The target is phosphate propanoyltransferase from Archaea, possibly a single domain of it.

Target sequence: MKSVPVGVSNHHIHLSKMDMVRLFGKENLEVFKEIRQPGQFAAKETVNLVGQGIIWNVRVVGPLRKETQVEIMRGDQKILGVKAPILVSGNLESSPGIIIQGPNGSVKIDTGVIIAKIHVHLSTDEAREFGLENGDKVDVYHNNKLIVRDVVVRSGDMHKSDFHIDKEEAKLFKLKNNDLIELR

Starting binder: MKLIEEIYGRFKISGYREGKTIIVVIFDREKGDVAELETIPATSEKAKDNKTLLKFAKDIAEELQ

Structure prediction before any mutation:
Amino acid sequence: MKSVPVGVSNHHIHLSKMDMVRLFGKENLEVFKEIRQPGQFAAKETVNLVGQGIIWNVRVVGPLRKETQVEIMRGDQKILGVKAPILVSGNLESSPGIIIQGPNGSVKIDTGVIIAKIHVHLSTDEAREFGLENGDKVDVYHNNKLIVRDVVVRSGDMHKSDFHIDKEEAKLFKLKNNDLIELR
Amino acid sequence: MKLIEEIYGRFKISGYREGKTIIVVIFDREKGDVAELETIPATSEKAKDNKTLLKFAKDIAEELQ
């Protein structure tokens, strides 16, 4: 049995160093809470996303990245007035921008708003144990019922077992954070 | 907290309070983009009530046309 916990995410943002300075007037994020993926953390810092409407207090997730990336849920599109592509985190191809507001100022990014594609994280050891490789596709089951087909595996030393979905997807699938699902 | 919201020609005007700051957004409905973002202190005379804030926002929208 290849069992993996569900990780439920809200909308959140990863910042470049440049945008961190513009939004907050400082270079370092303050850790609020470690998260399941090694080396990642929820920061104490939050920002507002400003479009047609405002999404308030969007959590910054660290560490800082090379490029600012905004991860939203499908329902956020209507609030912000944007159409975001579904992409793997780190891929900003053809994505729209948004205005980001922090306590030290606002930044307009030209690209970087995405909806994160559903995926499964595995460590290198977990992937080997399950007979899976980075980029493999798996089907996800819960209580012997197919939930999602053709889910991409992302594996490596900076990964830890996690079936990554957002809050709207979790509600649709009737899954909660830390529920166990099976890969098939 | 949303204070004002009104369609004004091609624009959607919105005003919000966040703590001691008032945020005014002028959204261009034709371009699908924010045309103007203004922040002012909540103590500003322009923000003394919603009617005054709405007039301030409309004045901004008029200058953008």

Every structure and binding outcome here was computed, and nothing was measured in an experiment.

Trial 1 made two swaps in the starting binder, E18→Q and L37→F, and the pair was predicted to weaken binding. Like the glutamate before it, Q18 hydrogen-bonded to target N48 and lay against W56. F37 pressed on target V50, I99 and Q101, which leucine had only grazed. Binder I23 gained contact with target I54, while binder V25 lost target V50. These contacts gave no clear reason for the drop.

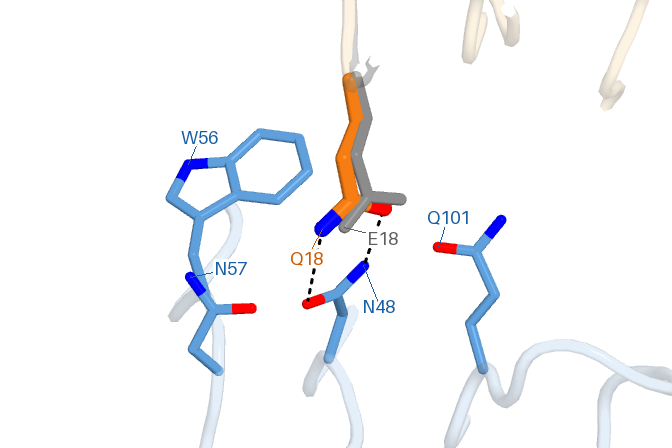
E18→Q beside target N48, W56, N57 and Q101, with the old side chain in gray, the new one in orange and target residues in blue. Dashes in these pictures mark polar contacts in a single prediction; the description keeps to bonds found in a majority of the models.

Trial 2 combined V25→A with F27→Y and scored far below the start. On the binder's third strand, V25 had rested on target V50, and F27 on target G51 and Q52. The variant could not be placed reliably on the target. Alanine removes nonpolar bulk and tyrosine adds a polar hydroxyl, and either might have disturbed the fit.

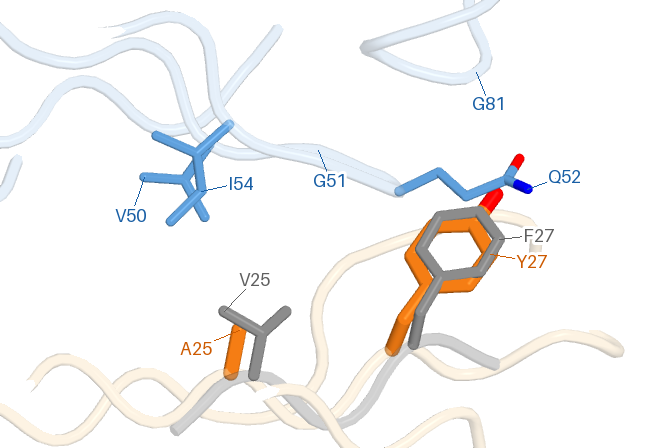
V25→A and F27→Y near target V50, G51 and Q52.

With I23→M and F27→M, trial 3 was much less likely to bind, by the model. Binder I23 had leaned on target W56, in the same strand as the F27 ring. With flexible methionines at both positions, no dependable binding arrangement emerged.

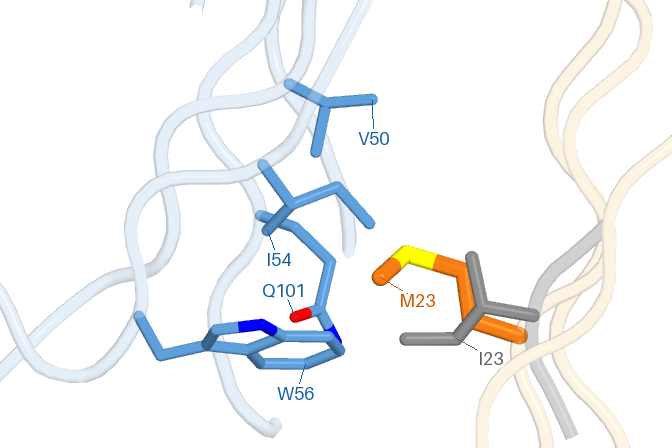
I23→M with target V50, I54, W56 and Q101.

Trial 4 paired S14→T with F27→M and was also predicted to bind far worse, again without a convincing complex. Binder S14 had only brushed target Q52. Since this trial and the previous one shared F27→M, loss of the ring was the likelier cause, though it was never tested alone.

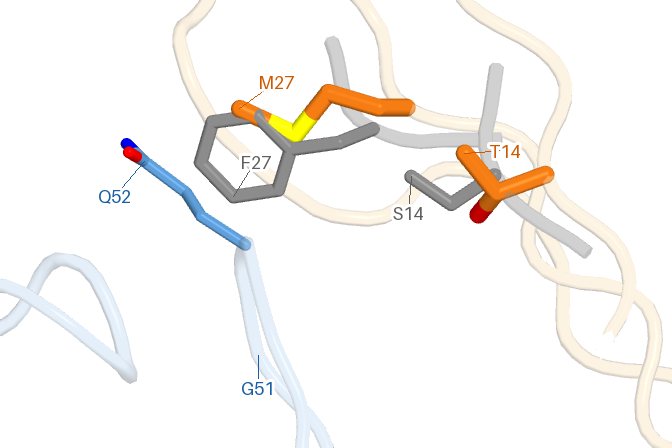
S14→T and F27→M next to target G51 and Q52.

In trial 5, L37→F by itself scored below the start. On the binder's fourth strand, the ring turned leucine's glancing contacts into closer packing against target V50, I99 and S106, and binder K12 settled against target Q52. The added contact did not make a better design, and the structure left the reason unclear.

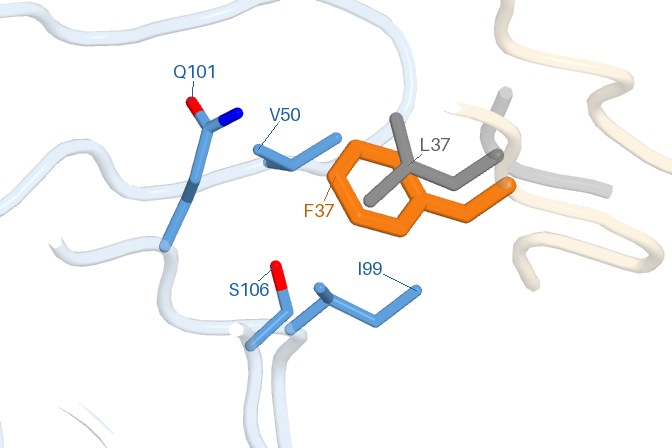
L37→F among target V50, I99, Q101 and S106.

Trial 6 tried L37→Q, which was predicted to weaken binding sharply. Leucine had made only light contact, yet with glutamine the binder had no well-defined place on the target. A polar amide may be poorly suited to a position facing the nonpolar target residues V50 and I99.

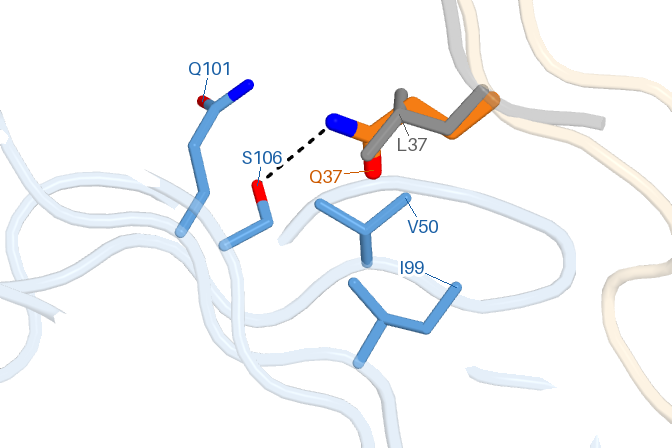
L37→Q facing target V50, I99, Q101 and S106.

Trial 7 introduced E5→D and F27→W, and together they were predicted to strengthen binding. Binder position 5 had no persistent target contact before or after. W27 kept the packing on target G51 and Q52 and extended it to G81. Glycines leave their backbone exposed, so a broad, flat ring can lie close against them. That made tryptophan the more plausible source of the gain, although neither swap was isolated. Both were carried forward in the best design so far.

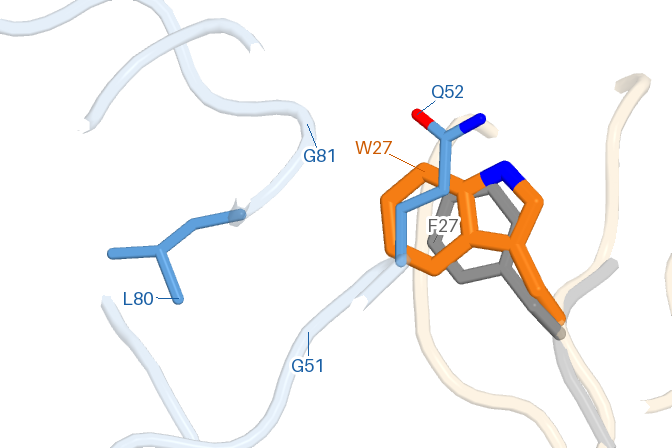
F27→W against target G51, Q52, L80 and G81.

The swaps of trial 8, Y16→Q and V34→G, scored far below that design. Binder Y16, on the second strand, had covered target I54 and W56, and binder V34 had touched target G51 and I99. The model found no trustworthy placement for the variant. Both swaps removed nonpolar surface, and glycine may also have loosened the fourth strand.

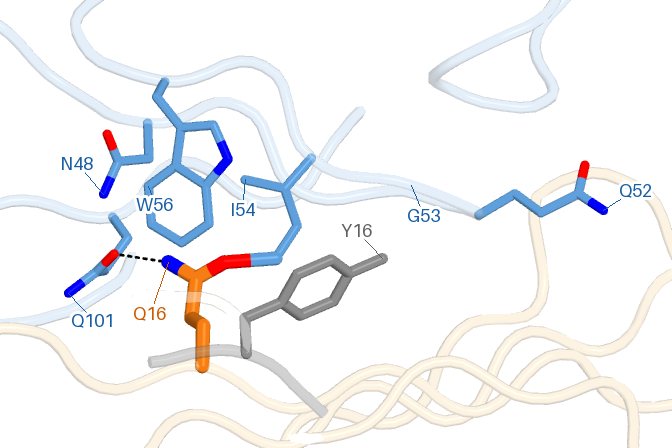
Y16→Q near target Q52, G53, I54 and W56.

Trial 9, with K12→N and E18→N, was less likely to bind than the best design so far, by the model. Binder position 12 lost its faint contact with target Q52. N18 still lay on target W56 but lacked glutamate's hydrogen bond to target N48, perhaps because asparagine is a carbon shorter.

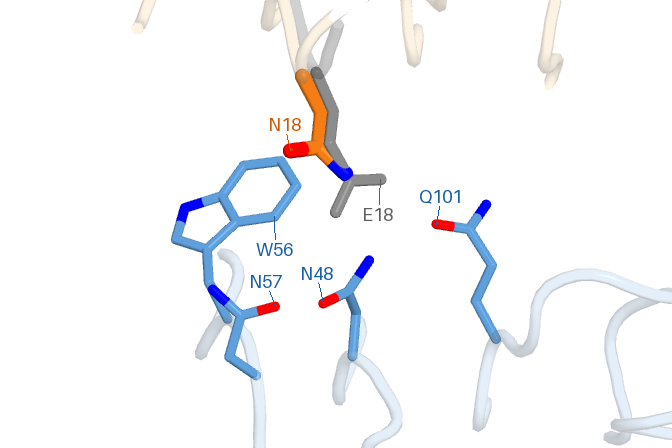
E18→N beside target N48, W56, N57 and Q101.

For trial 10, Y16→W and W27→Q, predicted binding was far weaker. The binder's rings had rested on target I54 and W56 from position 16, and on target G51, Q52 and G81 from position 27. No reliable complex remained. A larger ring at 16 evidently did not make up for losing the one at 27, and may have fitted badly itself.

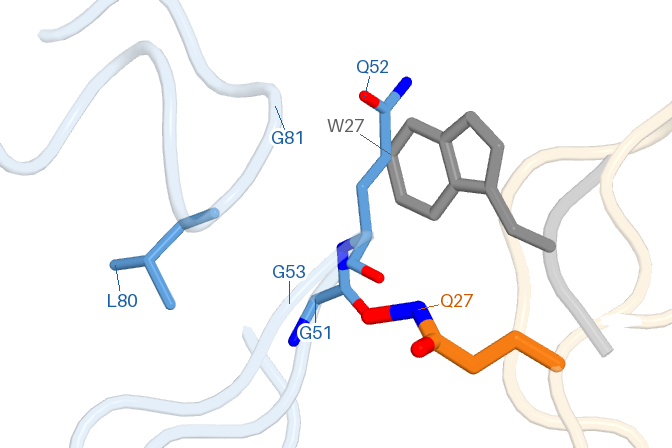
W27→Q by target G51, Q52, L80 and G81.

Trial 11 changed the same positions with Y16→M and W27→T, and it too scored far below the best design so far. Its position on the target was uncertain. Neither methionine nor threonine offers a flat aromatic face, so the binder probably lost its grip on both neighboring patches.

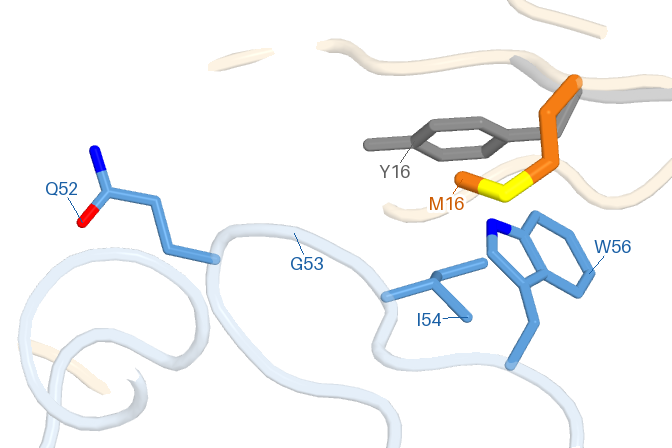
Y16→M, laid onto the earlier design's pose, with target Q52, G53, I54 and W56.

Trial 12 made the single swap E18→I, and the design was predicted to bind much worse. Isoleucine still touched target W56 but could not hydrogen-bond to target N48, and binder I23 lost its own contact with W56. Together with the asparagine result, this suggested that position 18 benefits from a polar group on a side chain long enough to reach a partner.

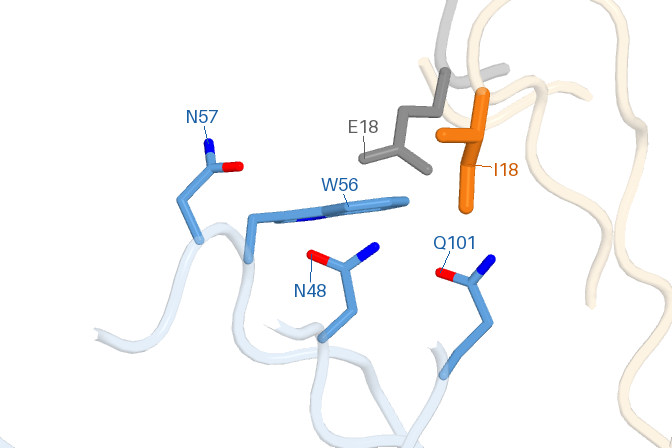
E18→I alongside target N48, W56, N57 and Q101.

Trial 13 repeated E18→Q and L37→F, now in the binder carrying D5 and W27, and scored above the best design so far. Q18 stayed on target W56 and hydrogen-bonded to target N57 instead of N48, while F37 packed against target V50 and I99. Binder Y16 left target W56 for G53 and a hydrogen bond to the backbone of Q52. Binder T39 gained a hydrogen bond to target Q101, and binder V25 lost target V50. The same pair had been unfavorable in trial 1, so its effect depended on the rest of the binder, perhaps on how W27 seated it. Both swaps were kept.

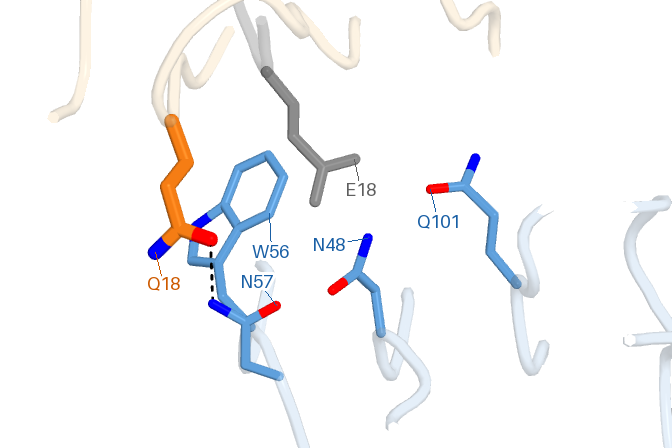
E18→Q with target N48, W56, N57 and Q101 around it.

In trial 14, I23→L alone was predicted to strengthen binding further. The binder shifted on the target: isoleucine had contacted target I54 and W56, whereas leucine sat among V50, I99, Q101 and S106. Binder Y16 gave up target G53 and its bond to the Q52 backbone, and packed on V50 and W56. Binder K12 now hydrogen-bonded to that backbone, and binder Q18 left target W56. Leucine branches one carbon farther out than isoleucine, and this difference in shape may have allowed a snugger arrangement. The variant became the best design so far.

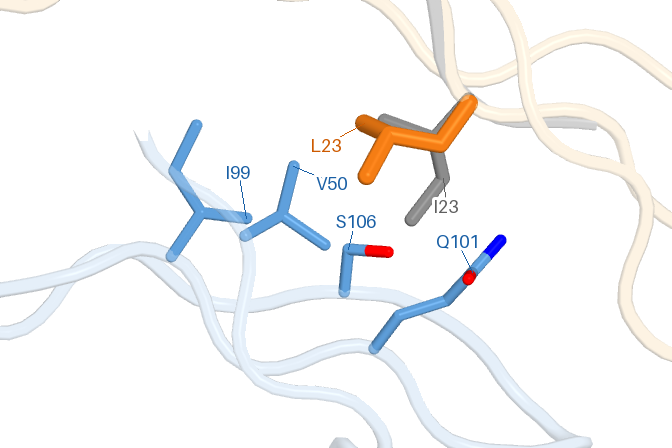
I23→L near target V50, I99, Q101 and S106, with the old binder laid onto the new pose.

Trial 15, M1→R with L23→P, left the binder far less likely to bind, by the model. Binder position 1 lost a marginal contact with target W56. The binder moved again, and P23 lay on target I54 and W56, away from leucine's site. Binder K12 lost its hydrogen bond to the target Q52 backbone, and binder Y16 lost both target V50 and its backbone hydrogen bond to Q101. Gains elsewhere, including a salt bridge from binder D33 to target K108, did not compensate. Proline lacks a backbone NH and may have distorted the strand.

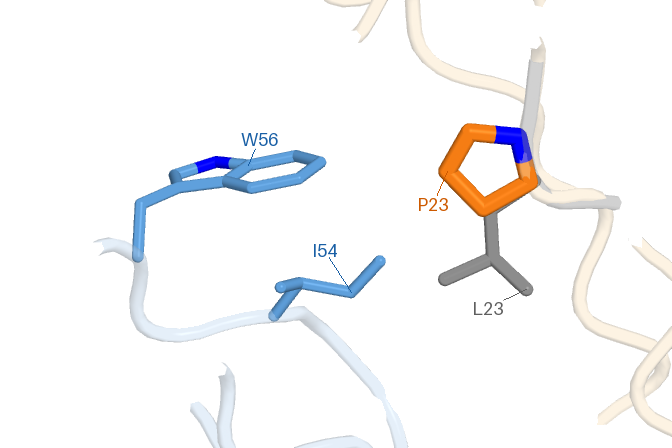
L23→P near target I54 and W56, with the old binder laid onto the new pose.

Y16→M and G32→L, in trial 16, were predicted to weaken binding greatly. M16 kept tyrosine's packing on target V50, I54 and W56 and its backbone hydrogen bond to Q101, while L32, like glycine, only skimmed target G81. The binder even gained contacts, including Q18 with target P103 and V25 with target V50. The contacts therefore did not explain the size of the loss.

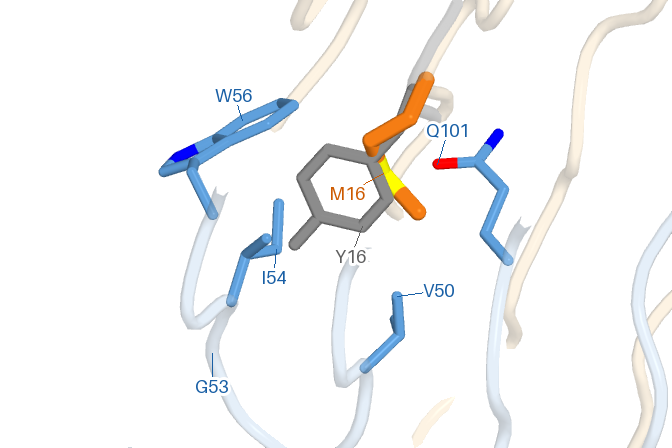
Y16→M against target V50, I54, W56 and Q101.

Trial 17 brought R17→Y and W27→R, and scored far below the best design so far. Binder position 17 had little target contact either way. R27 hydrogen-bonded to the backbone of target G51 and Q52 and still packed on Q52, but lost tryptophan's packing on G51 and G81. The binder also lost the bond from K12 to target Q52, and the contacts of Y16 with target V50 and V25 with target I99, while gaining others. Hydrogen bonds seemed a poor substitute for the ring's broad face.

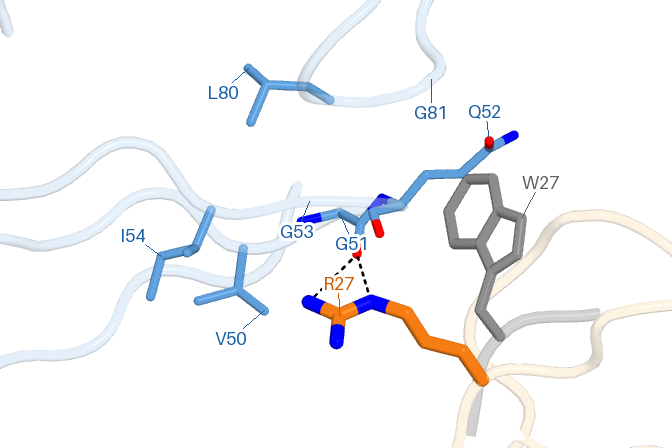
W27→R beside target G51, Q52, L80 and G81.

Trial 18 combined W27→N with G32→Y, and the result was predicted to bind far worse, with no credible placement on the target. Binder W27 had spanned target G51, Q52 and G81, and binder G32 had sat at the edge of G81. Asparagine was probably too small and polar to cover this patch, and a ring added at 32 did not rescue it.

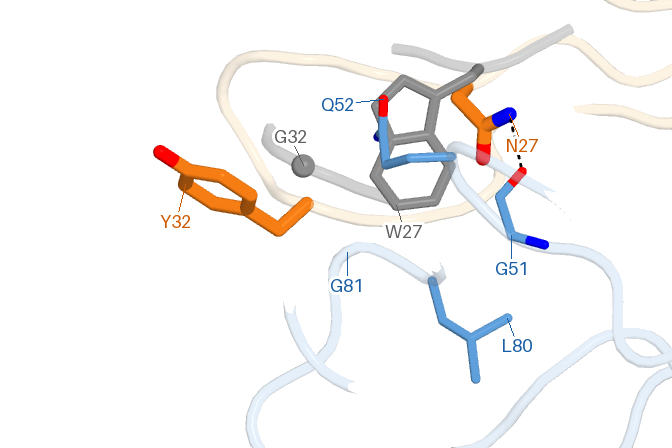
W27→N and G32→Y near target G51, Q52, L80 and G81.

The best design overall was that of trial 14, carrying E5→D, E18→Q, I23→L, F27→W and L37→F. It was predicted to bind far better than the start, with a confidently modelled interface.

Final binder: MKLIDEIYGRFKISGYRQGKTILVVIWDREKGDVAEFETIPATSEKAKDNKTLLKFAKDIAEELQ

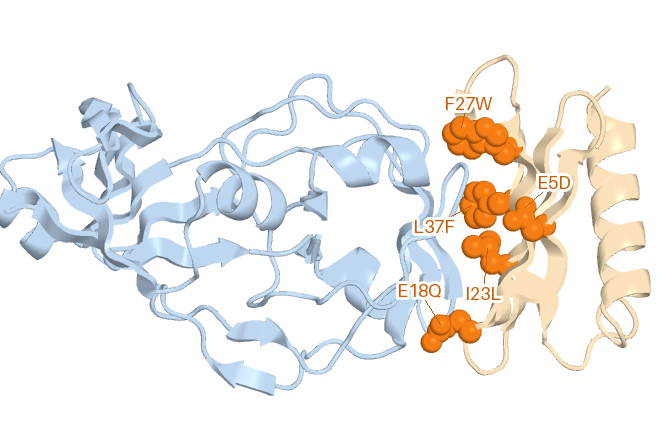
The whole final complex, with the target in pale blue, the binder in pale orange and side chains that differ from the start as orange spheres.

The predictions favored a binder that laid aromatic and aliphatic side chains across the target's strands and loops, with hydrogen bonds alongside. At binder position 27 they favored tryptophan, lying over target G51, Q52 and G81. At 16 they favored tyrosine, covering target V50, I54 and W56, with its backbone bonded to Q101. Every variant that replaced Y16, or put anything other than phenylalanine or tryptophan at 27, fared much worse, though each also carried a second swap.

Leucine at binder position 23, against target V50, I99, Q101 and S106, was the only gain traced to a single swap. Binder V25, V34 and F37 gathered around target I99, with F37 also touching K108, although phenylalanine was favorable only in company with Q18, W27 and D5. Position 18 did best with a long polar side chain, in the end a glutamine bonded to target N48 and resting on Q101 and G102, while binder K12 reached the target's Q52 backbone.

The predictions argued against a short or nonpolar residue at binder position 18 and a polar one at 37, and less directly against proline at 23 or shrinking the valines at 25 and 34. Extra contacts alone were no guarantee of a better design, and swaps that scored poorly in one binder could score well once other positions had changed.